The starting design was a 74-residue helical minibinder set against a DUF5618 domain-containing protein from Dyadobacter. All structures here were modelled, and every verdict on binding is a prediction drawn from them, not a measurement.

Target: MMEAITEARRHIDNAKGFLKNNARKQDGLFQDSKYVKIAGHTAYTGILLALNELLGDKKKKTRKSAEWYQKELSSLDKKVTANFATAYEVLHLAMGYDGTKSVKIANVGLEEAEKIIDWVETRLTKKEMKNP

Starting binder: GVNKMSKEELKNKLIEIVEMDNAKEALINLALSQGVSQFDANAMYQMFMAFMLEEVDEETEHKHMAFFVKEFAQ

Here is the predicted structure of the unmutated complex.
Amino acid sequence: MMEAITEARRHIDNAKGFLKNNARKQDGLFQDSKYVKIAGHTAYTGILLALNELLGDKKKKTRKSAEWYQKELSSLDKKVTANFATAYEVLHLAMGYDGTKSVKIANVGLEEAEKIIDWVETRLTKKEMKNP
Amino acid sequence: GVNKMSKEELKNKLIEIVEMDNAKEALINLALSQGVSQFDANAMYQMFMAFMLEEVDEETEHKHMAFFVKEFAQ
Repeated sequence: MMEAITEARRHIDNAKGFLKNNARKQDGLFQDSKYVKIAGHTAYTGILLALNELLGDKKKKTRKSAEWYQKELSSLDKKVTANFATAYEVLHLAMGYDGTKSVKIANVGLEEAEKIIDWVETRLTKKEMKNP
Repeated sequence: GVNKMSKEELKNKLIEIVEMDNAKEALINLALSQGVSQFDANAMYQMFMAFMLEEVDEETEHKHMAFFVKEFAQ
């Protein structure tokens, strides 16, 4: 539980590091899309690591589709489901595959990722308190 | 000088690596063998983890690996 959240947050921090140190920001635009793509996929991995601790089994070889995560989240919380949909489109698609130049768009994706990880941590903490 | 693998060979190797228990070591060693810096090899593995965790159909998996090769075949 704690290890998965720590690792998820480490991935978010690494993504921020790639954007800050390697993507060469100038006037609200990234100049090196390679590191935007790396950052997007890195942050998306962090989301999946957190969600797997809450929603899935802990086997590292068990893979789930984005549709699976969205379906599972939709039964739990509408707001986090919307956060995931946004994070998928921004982190995985706009950053990861397209290498968006927009610092503003990247920040939206990272903020959504943090909301998802915080929500997972809160639910895991409540689960632990309920089962002392 | 390194012996550069073709893009198709790299893609097929990456598909093989995604199923390995030692995928991190295998990916980093592959990247280094193709002239990728240690820094970028580590960054590639963090990117690659998303592909290892996500279930997709065969067509999409091939696209993911082709995309990965394109970014690091330079």

The binder's third helix supplied most of the interface. Its Phe39 and Asp40 lay by the target's Tyr35, its middle crossed the target's His41 and Thr45, and its Leu53 rested on the target's Leu48 and Leu49. The following loop ran alongside a target loop bearing Arg63 and Lys64, which helix 1 also reached. Helix 4 covered the target's Lys37 and Tyr97.

## Design 1: positions 39, 64 and 67

Phenylalanine 39 was mutated to tryptophan, histidine 64 to tyrosine and phenylalanine 67 to leucine. Phe39 had rested against the target's Phe18, Asn22 and Tyr35, and the other two against its Tyr97, with His64 adding a hydrogen bond. On this prediction, the mutations would make binding much weaker, and they were dropped. The binder could not be placed reliably, so no particular contact could be blamed.

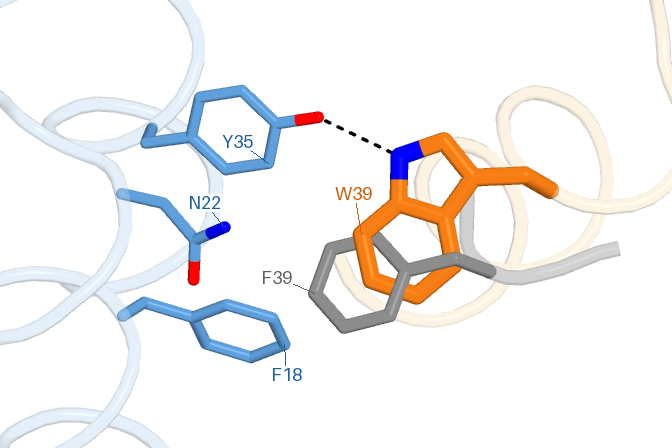
Phenylalanine 39 to tryptophan, old side chain gray and new orange, with target Phe18, Asn22 and Tyr35 in blue. Only one of the repeated predictions is pictured each time, with dashes for its possible hydrogen bonds; the description keeps to bonds found in a majority of the models.

## Design 2: positions 46 and 71

Glutamine 46 went to methionine and glutamate 71 to histidine. The glutamine had hydrogen-bonded to target Asn14, and the glutamate had formed a salt bridge with target Lys37. The substitutions sharply reduced predicted affinity and were discarded. No trustworthy arrangement of the complex emerged to show why.

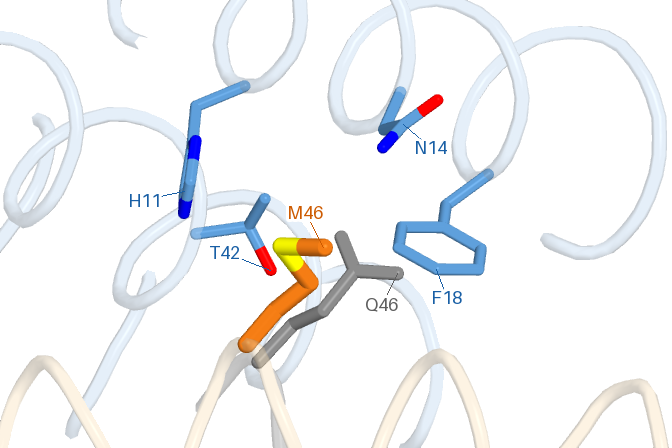
Glutamine 46 to methionine, near target His11, Asn14, Phe18 and Thr42.

## Design 3: positions 40, 50 and 64

This design changed aspartate 40 to tryptophan, alanine 50 to tyrosine and histidine 64 to tryptophan. On the target, Asp40 had engaged Lys34 and Tyr35, Ala50 had sat against His41, and His64 had bonded to Tyr97. The trio seemed to diminish computed affinity greatly and was not kept. The binder's placement became uncertain, though three bulky aromatics could plausibly have crowded the interface.

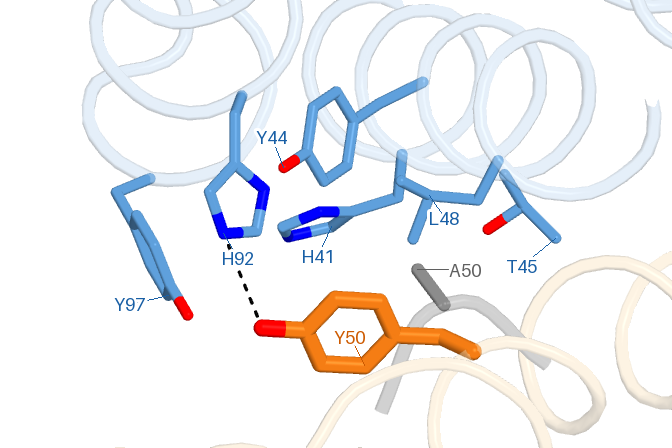
Alanine 50 to tyrosine, among target His41, Tyr44, Thr45 and His92.

## Design 4: positions 21, 39 and 51

Aspartate 21 went to glutamine, phenylalanine 39 to leucine and phenylalanine 51 to isoleucine. Asp21, in a loop, had made no lasting contact, while Phe39 had covered the target's Tyr35 patch and Phe51 its His41. This sequence was predicted to bind about as tightly as the start, which remained the running best.

Leu39 only grazed target Phe18 and Asn22, and Ile51 leaned on target Tyr97. Elsewhere, binder Glu54 gained a hydrogen bond to target Tyr88, while binder Glu19 lost its salt bridge to target Arg63. Such gains and losses may have cancelled.

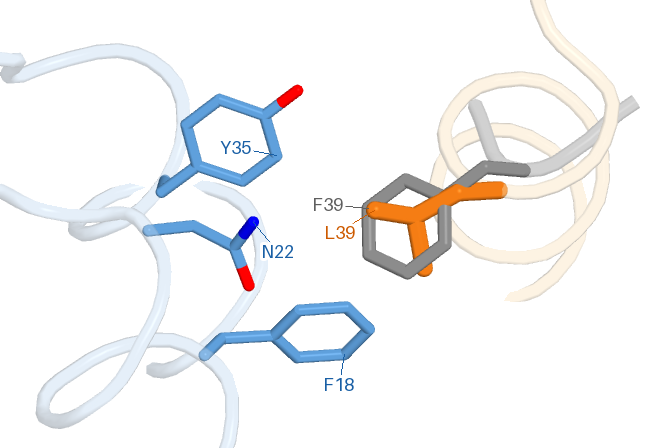
Phenylalanine 39 to leucine, beside target Phe18, Asn22 and Tyr35.

## Design 5: positions 54, 55 and 67

The mutations were glutamate 54 to lysine, glutamate 55 to alanine and phenylalanine 67 to proline. The loop glutamates had between them engaged target His92, Arg63 and Lys64, and Phe67 had touched target Tyr97. Predicted binding went down steeply, and none was retained. There was no dependable pose, but removing acids beside a basic loop and putting proline in a helix were both plausible causes.

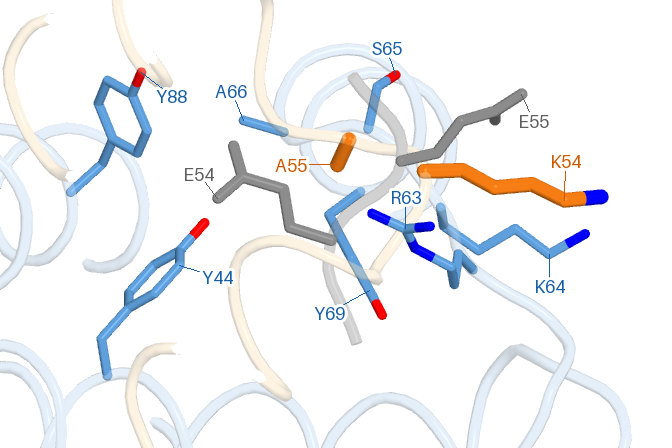
Glutamate 54 to lysine and glutamate 55 to alanine, overlaid on the earlier pose near target Arg63, Lys64 and Tyr88.

## Design 6: position 67

Phenylalanine 67, on helix 4 against target Tyr97, was changed to histidine. On this prediction, binding would be stronger, and the design became the running best. Histidine kept the Tyr97 contact, and some packing elsewhere was lost, so the contacts did not explain the gain. A smaller, polar ring may simply have suited the site better.

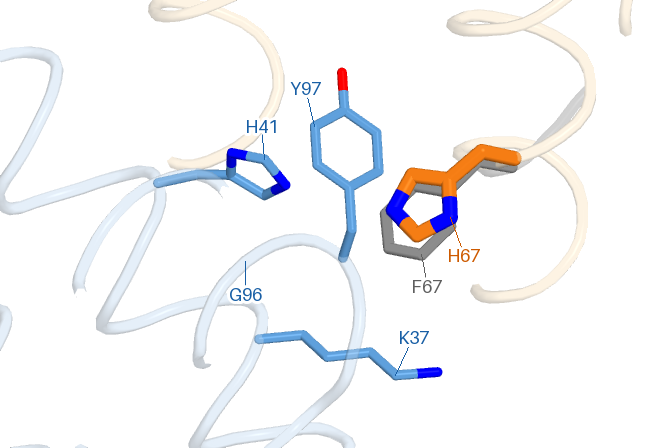
Phenylalanine 67 to histidine, with target Lys37, His41, Gly96 and Tyr97.

## Design 7: positions 18 and 49

Valine 18 in helix 1 went to lysine, and methionine 49 in helix 3 to glutamine. The valine had just brushed target Arg63, and the methionine had lain against target Thr45. The substitutions enhanced predicted affinity, and both joined His67 in the running best.

Gln49 kept the Thr45 contact and hydrogen-bonded to target His11. Lys18 lay along Arg63 despite their like charges, and its backbone accepted a hydrogen bond from it. Either new polar contact could have been responsible.

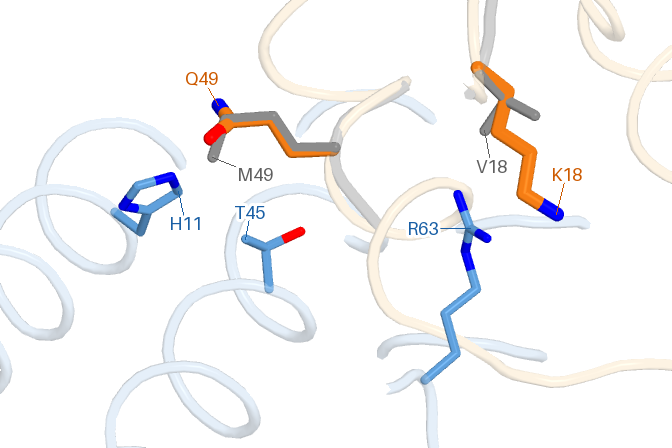
Methionine 49 to glutamine and valine 18 to lysine, with target His11, Thr45 and Arg63.

## Design 8: positions 46 and 54

Glutamine 46 was mutated to phenylalanine and glutamate 54 to threonine. They had hydrogen-bonded to target Asn14 and His92, respectively. The pair seemed to diminish modelled affinity severely and was set aside. Phe46 spread over target His11, Asn14, Phe18 and Thr42, while the shorter Thr54 made only glancing contacts. Both hydrogen bonds were gone, and the added packing apparently could not compensate.

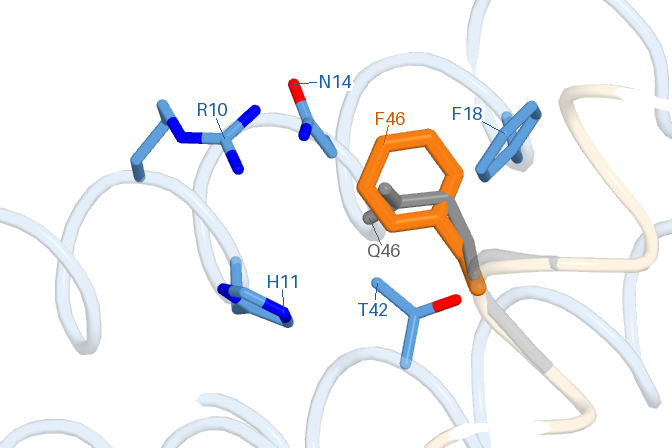
Glutamine 46 to phenylalanine, beside target His11, Asn14, Phe18 and Thr42.

## Design 9: positions 18 and 67

Lysine 18 went to tyrosine and histidine 67 to alanine. Lys18 had flanked target Arg63, while His67 by now touched target Lys37 and Tyr97 and bonded to the backbone of Gly96. This sequence was predicted to bind far more loosely and was rejected.

Tyr18 still engaged Arg63, but Ala67 had no stable contact, and binder Met52 lost a backbone hydrogen bond to Arg63. Removing the ring at 67 looked the likelier cause, though it was not tested alone.

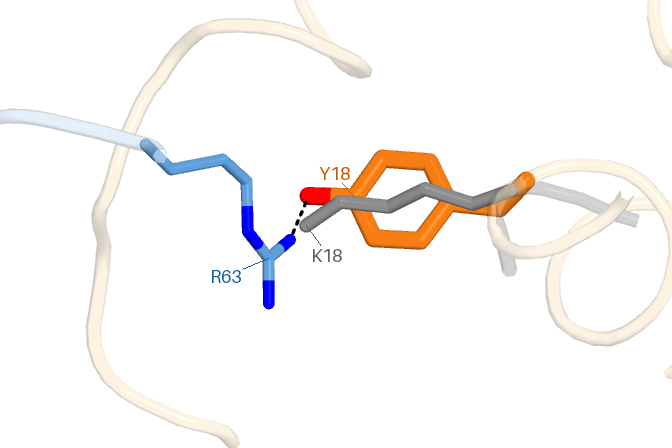
Lysine 18 to tyrosine, next to target Arg63.

## Design 10: positions 55 and 71

Here glutamate 55 went to aspartate and glutamate 71 to alanine. Glu55 had lain along target Arg63 and Lys64, pairing backbones with the latter, and Glu71 had bridged to target Lys37. Predicted binding went down, and the running best stood. Asp55 preserved the loop contacts, whereas Ala71 lost the salt bridge and binder His67 traded Lys37 for a bond to target His41. That pointed tentatively to position 71.

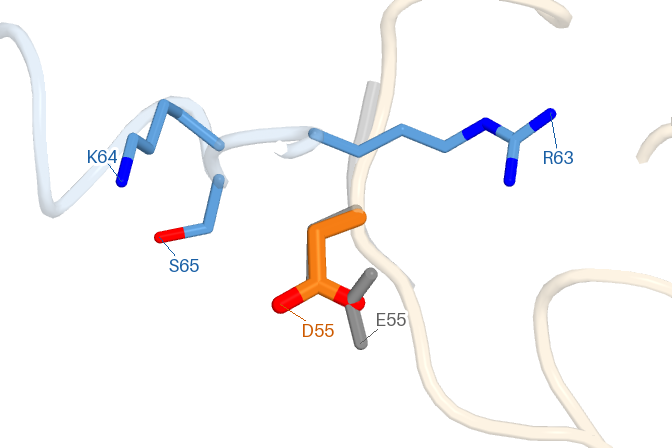
Glutamate 55 to aspartate, alongside target Arg63, Lys64 and Ser65.

## Design 11: leucine at 71

Glutamate 71, the partner of target Lys37, was changed to leucine on its own. On this prediction, binding would be essentially no different, and glutamate stayed. Leu71 lightly touched target Lys34 and Ile38, and binder His67 again switched to target His41. The salt bridge thus appeared dispensable, perhaps because a sizeable nonpolar side chain offered something in exchange.

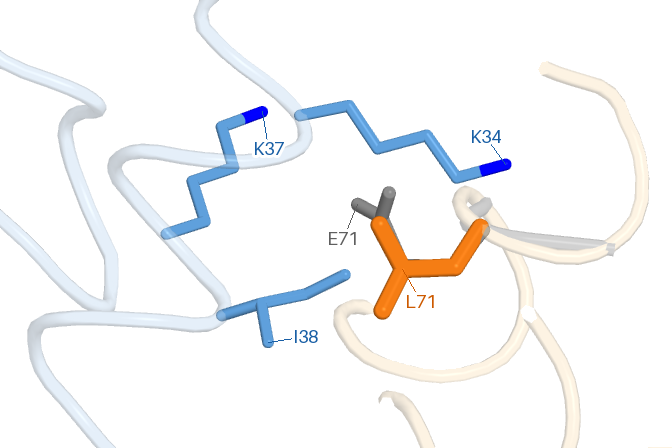
Glutamate 71 to leucine, near target Lys34, Lys37 and Ile38.

## Design 12: aspartate at 71

Mutating glutamate 71 to aspartate put the charge that had paired with target Lys37 on a side chain one carbon shorter. The substitution reduced predicted affinity and was not adopted. Asp71 scarcely reached target Lys34 and Lys37. It probably fell short of the salt bridge while offering none of leucine's nonpolar surface.

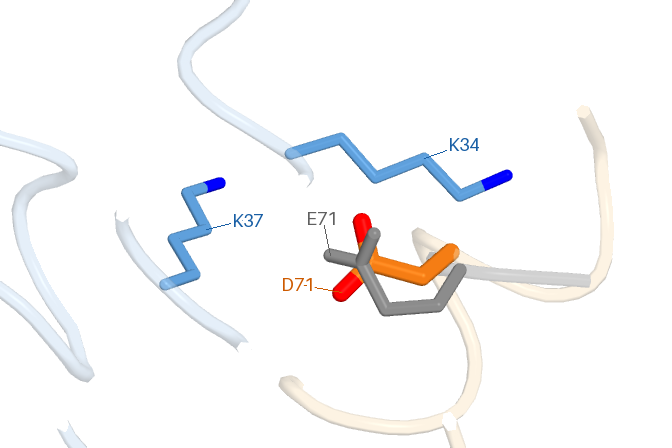
Glutamate 71 to aspartate, near target Lys34 and Lys37.

## Design 13: positions 19 and 53

Glutamate 19 went to arginine and leucine 53 to proline. Glu19 had formed a salt bridge with target Arg63, and Leu53 had nestled against target Leu48 and Leu49. Together they seemed to diminish computed affinity drastically, and both were dropped. With no reliable pose, the suspects came from chemistry alone: repulsion between arginines, lost hydrophobic packing, and a proline distorting the end of helix 3.

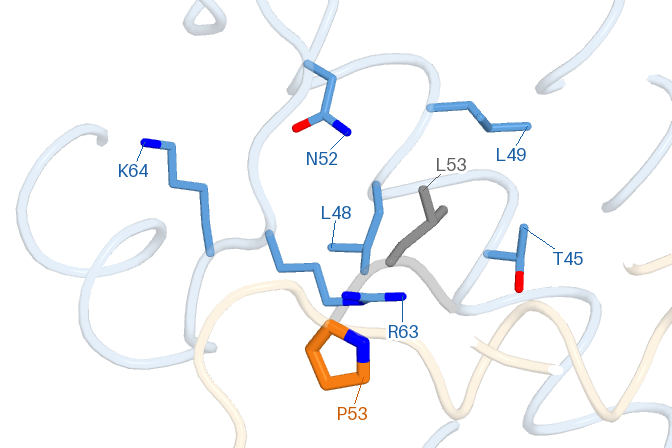
Leucine 53 to proline, overlaid on the earlier pose by target Leu48, Leu49 and Lys64.

## Design 14: positions 50, 52 and 64

This design changed alanine 50 to threonine, methionine 52 to glutamine and histidine 64 to glutamine. Ala50 had touched target His41 and bonded through its backbone to Thr45. Met52's backbone had bonded to target Arg63, and His64 to target Tyr97. The sequence was predicted to bind more tightly and became the running best.

Thr50 added hydrogen bonds to the target's Thr45 and His41 backbone, and fitted against its Tyr44. Both glutamines kept their predecessors' contacts, and binder His67 gained a bond to His41. A small hydroxyl finding partners in a snug site was the most appealing explanation, but the three mutations were not separated.

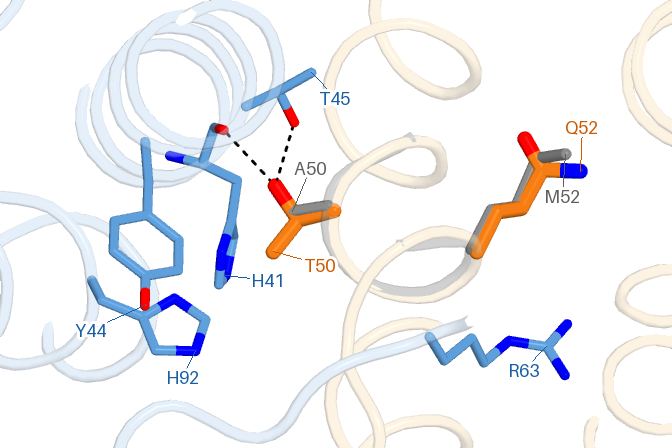
Alanine 50 to threonine and methionine 52 to glutamine, with target His41, Tyr44, Thr45 and Arg63.

## Design 15: position 50

Threonine 50, seated among target His41, Tyr44 and Thr45, was mutated to glutamine. Predicted binding fell a long way, so threonine stayed. Gln50 gave up the hydroxyl's hydrogen bonds and reached target His92, which lost its bond to binder Glu54. Binder His67 also lost its bond to His41. The longer side chain probably disrupted the local network, consistent with the result for tyrosine in design 3.

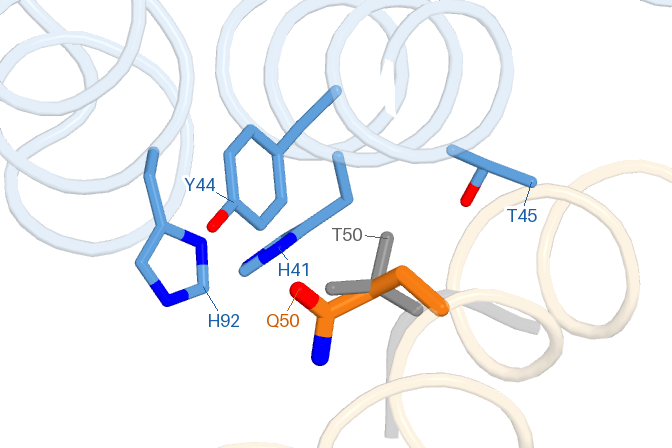
Threonine 50 to glutamine, among target His41, Tyr44, Thr45 and His92.

## Design 16: positions 39 and 52

Phenylalanine 39 went to arginine and glutamine 52 to histidine. Phe39 had rested on target Asn22 and Tyr35, and Gln52's backbone had bonded to target Arg63. On this prediction, the pair would make binding much weaker, and neither was kept.

Arg39 hydrogen-bonded to Asn22 but left Tyr35, and His52 lost the Arg63 bond. Binder Gln46 and His67 lost hydrogen bonds too, suggesting that one or both mutations had unsettled the wider interface.

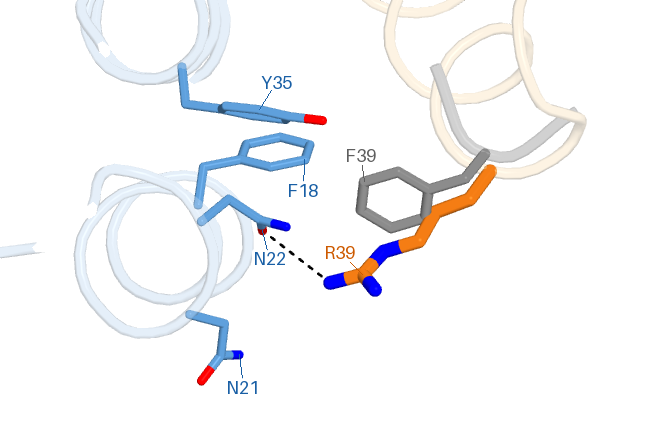
Phenylalanine 39 to arginine, beside target Phe18, Asn21, Asn22 and Tyr35.

## Design 17: position 46

Glutamine 46, which had bonded to target Asn14 and touched Phe18 and Thr42, was changed to leucine. The substitution was roughly neutral for predicted affinity, and glutamine stayed. Leu46 lay against the same residues without the hydrogen bond, so fit may have mattered more than polarity. The losses in designs 2 and 8 could therefore have reflected side-chain shape or the accompanying mutations.

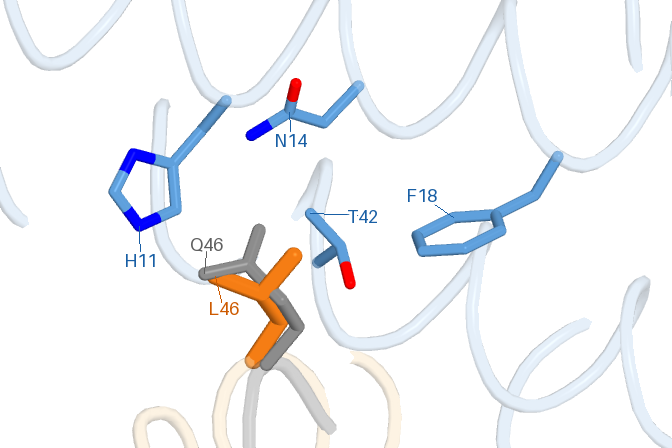
Glutamine 46 to leucine, near target His11, Asn14, Phe18 and Thr42.

## What this target wants

The overall best was design 14, with a confidently modelled interface and much stronger predicted binding than the start. It carried Lys18, Gln49, Thr50, Gln52, Gln64 and His67.

Final binder: GVNKMSKEELKNKLIEIKEMDNAKEALINLALSQGVSQFDANAMYQMFQTFQLEEVDEETEHKQMAHFVKEFAQ

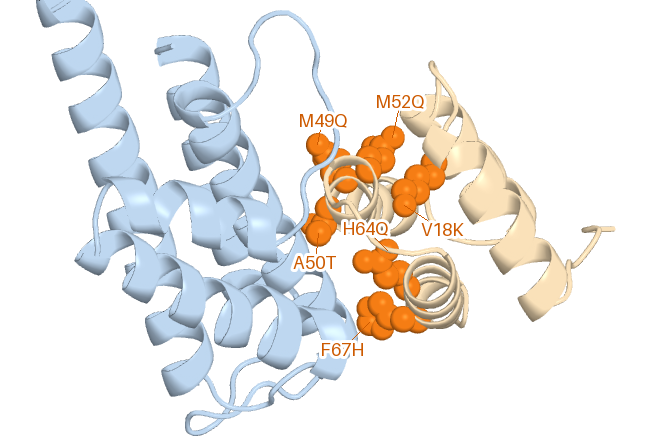
The final complex, target pale blue and binder pale orange, with side chains that differ from the start as orange spheres.

The predictions favor a helix 3 with hydrophobic contacts at its ends and polar ones between. Binder Phe39 covers target Tyr35, and binder Leu53 meets target Leu48 and Leu49. Position 50 suits a small side chain, with threonine bonding to target His41 and Thr45, while glutamine at 49 reaches target His11. Position 46 accepts glutamine or leucine.

Around that helix, they favor histidine at 67, the only gain traced to a single mutation, and a hydrogen-bonding residue at 64, both beside target Tyr97. The best design also keeps acids at 19, 54 and 55 facing the target's His92 and its basic loop, which it holds partly through backbone hydrogen bonds. Position 71 takes glutamate or leucine.

The predictions argue most directly against glutamine at 50 and aspartate at 71. Bulkier aromatics, helical prolines, arginine at 39 and charge reversals near the basic loop also look best avoided, although each was tried only alongside other mutations.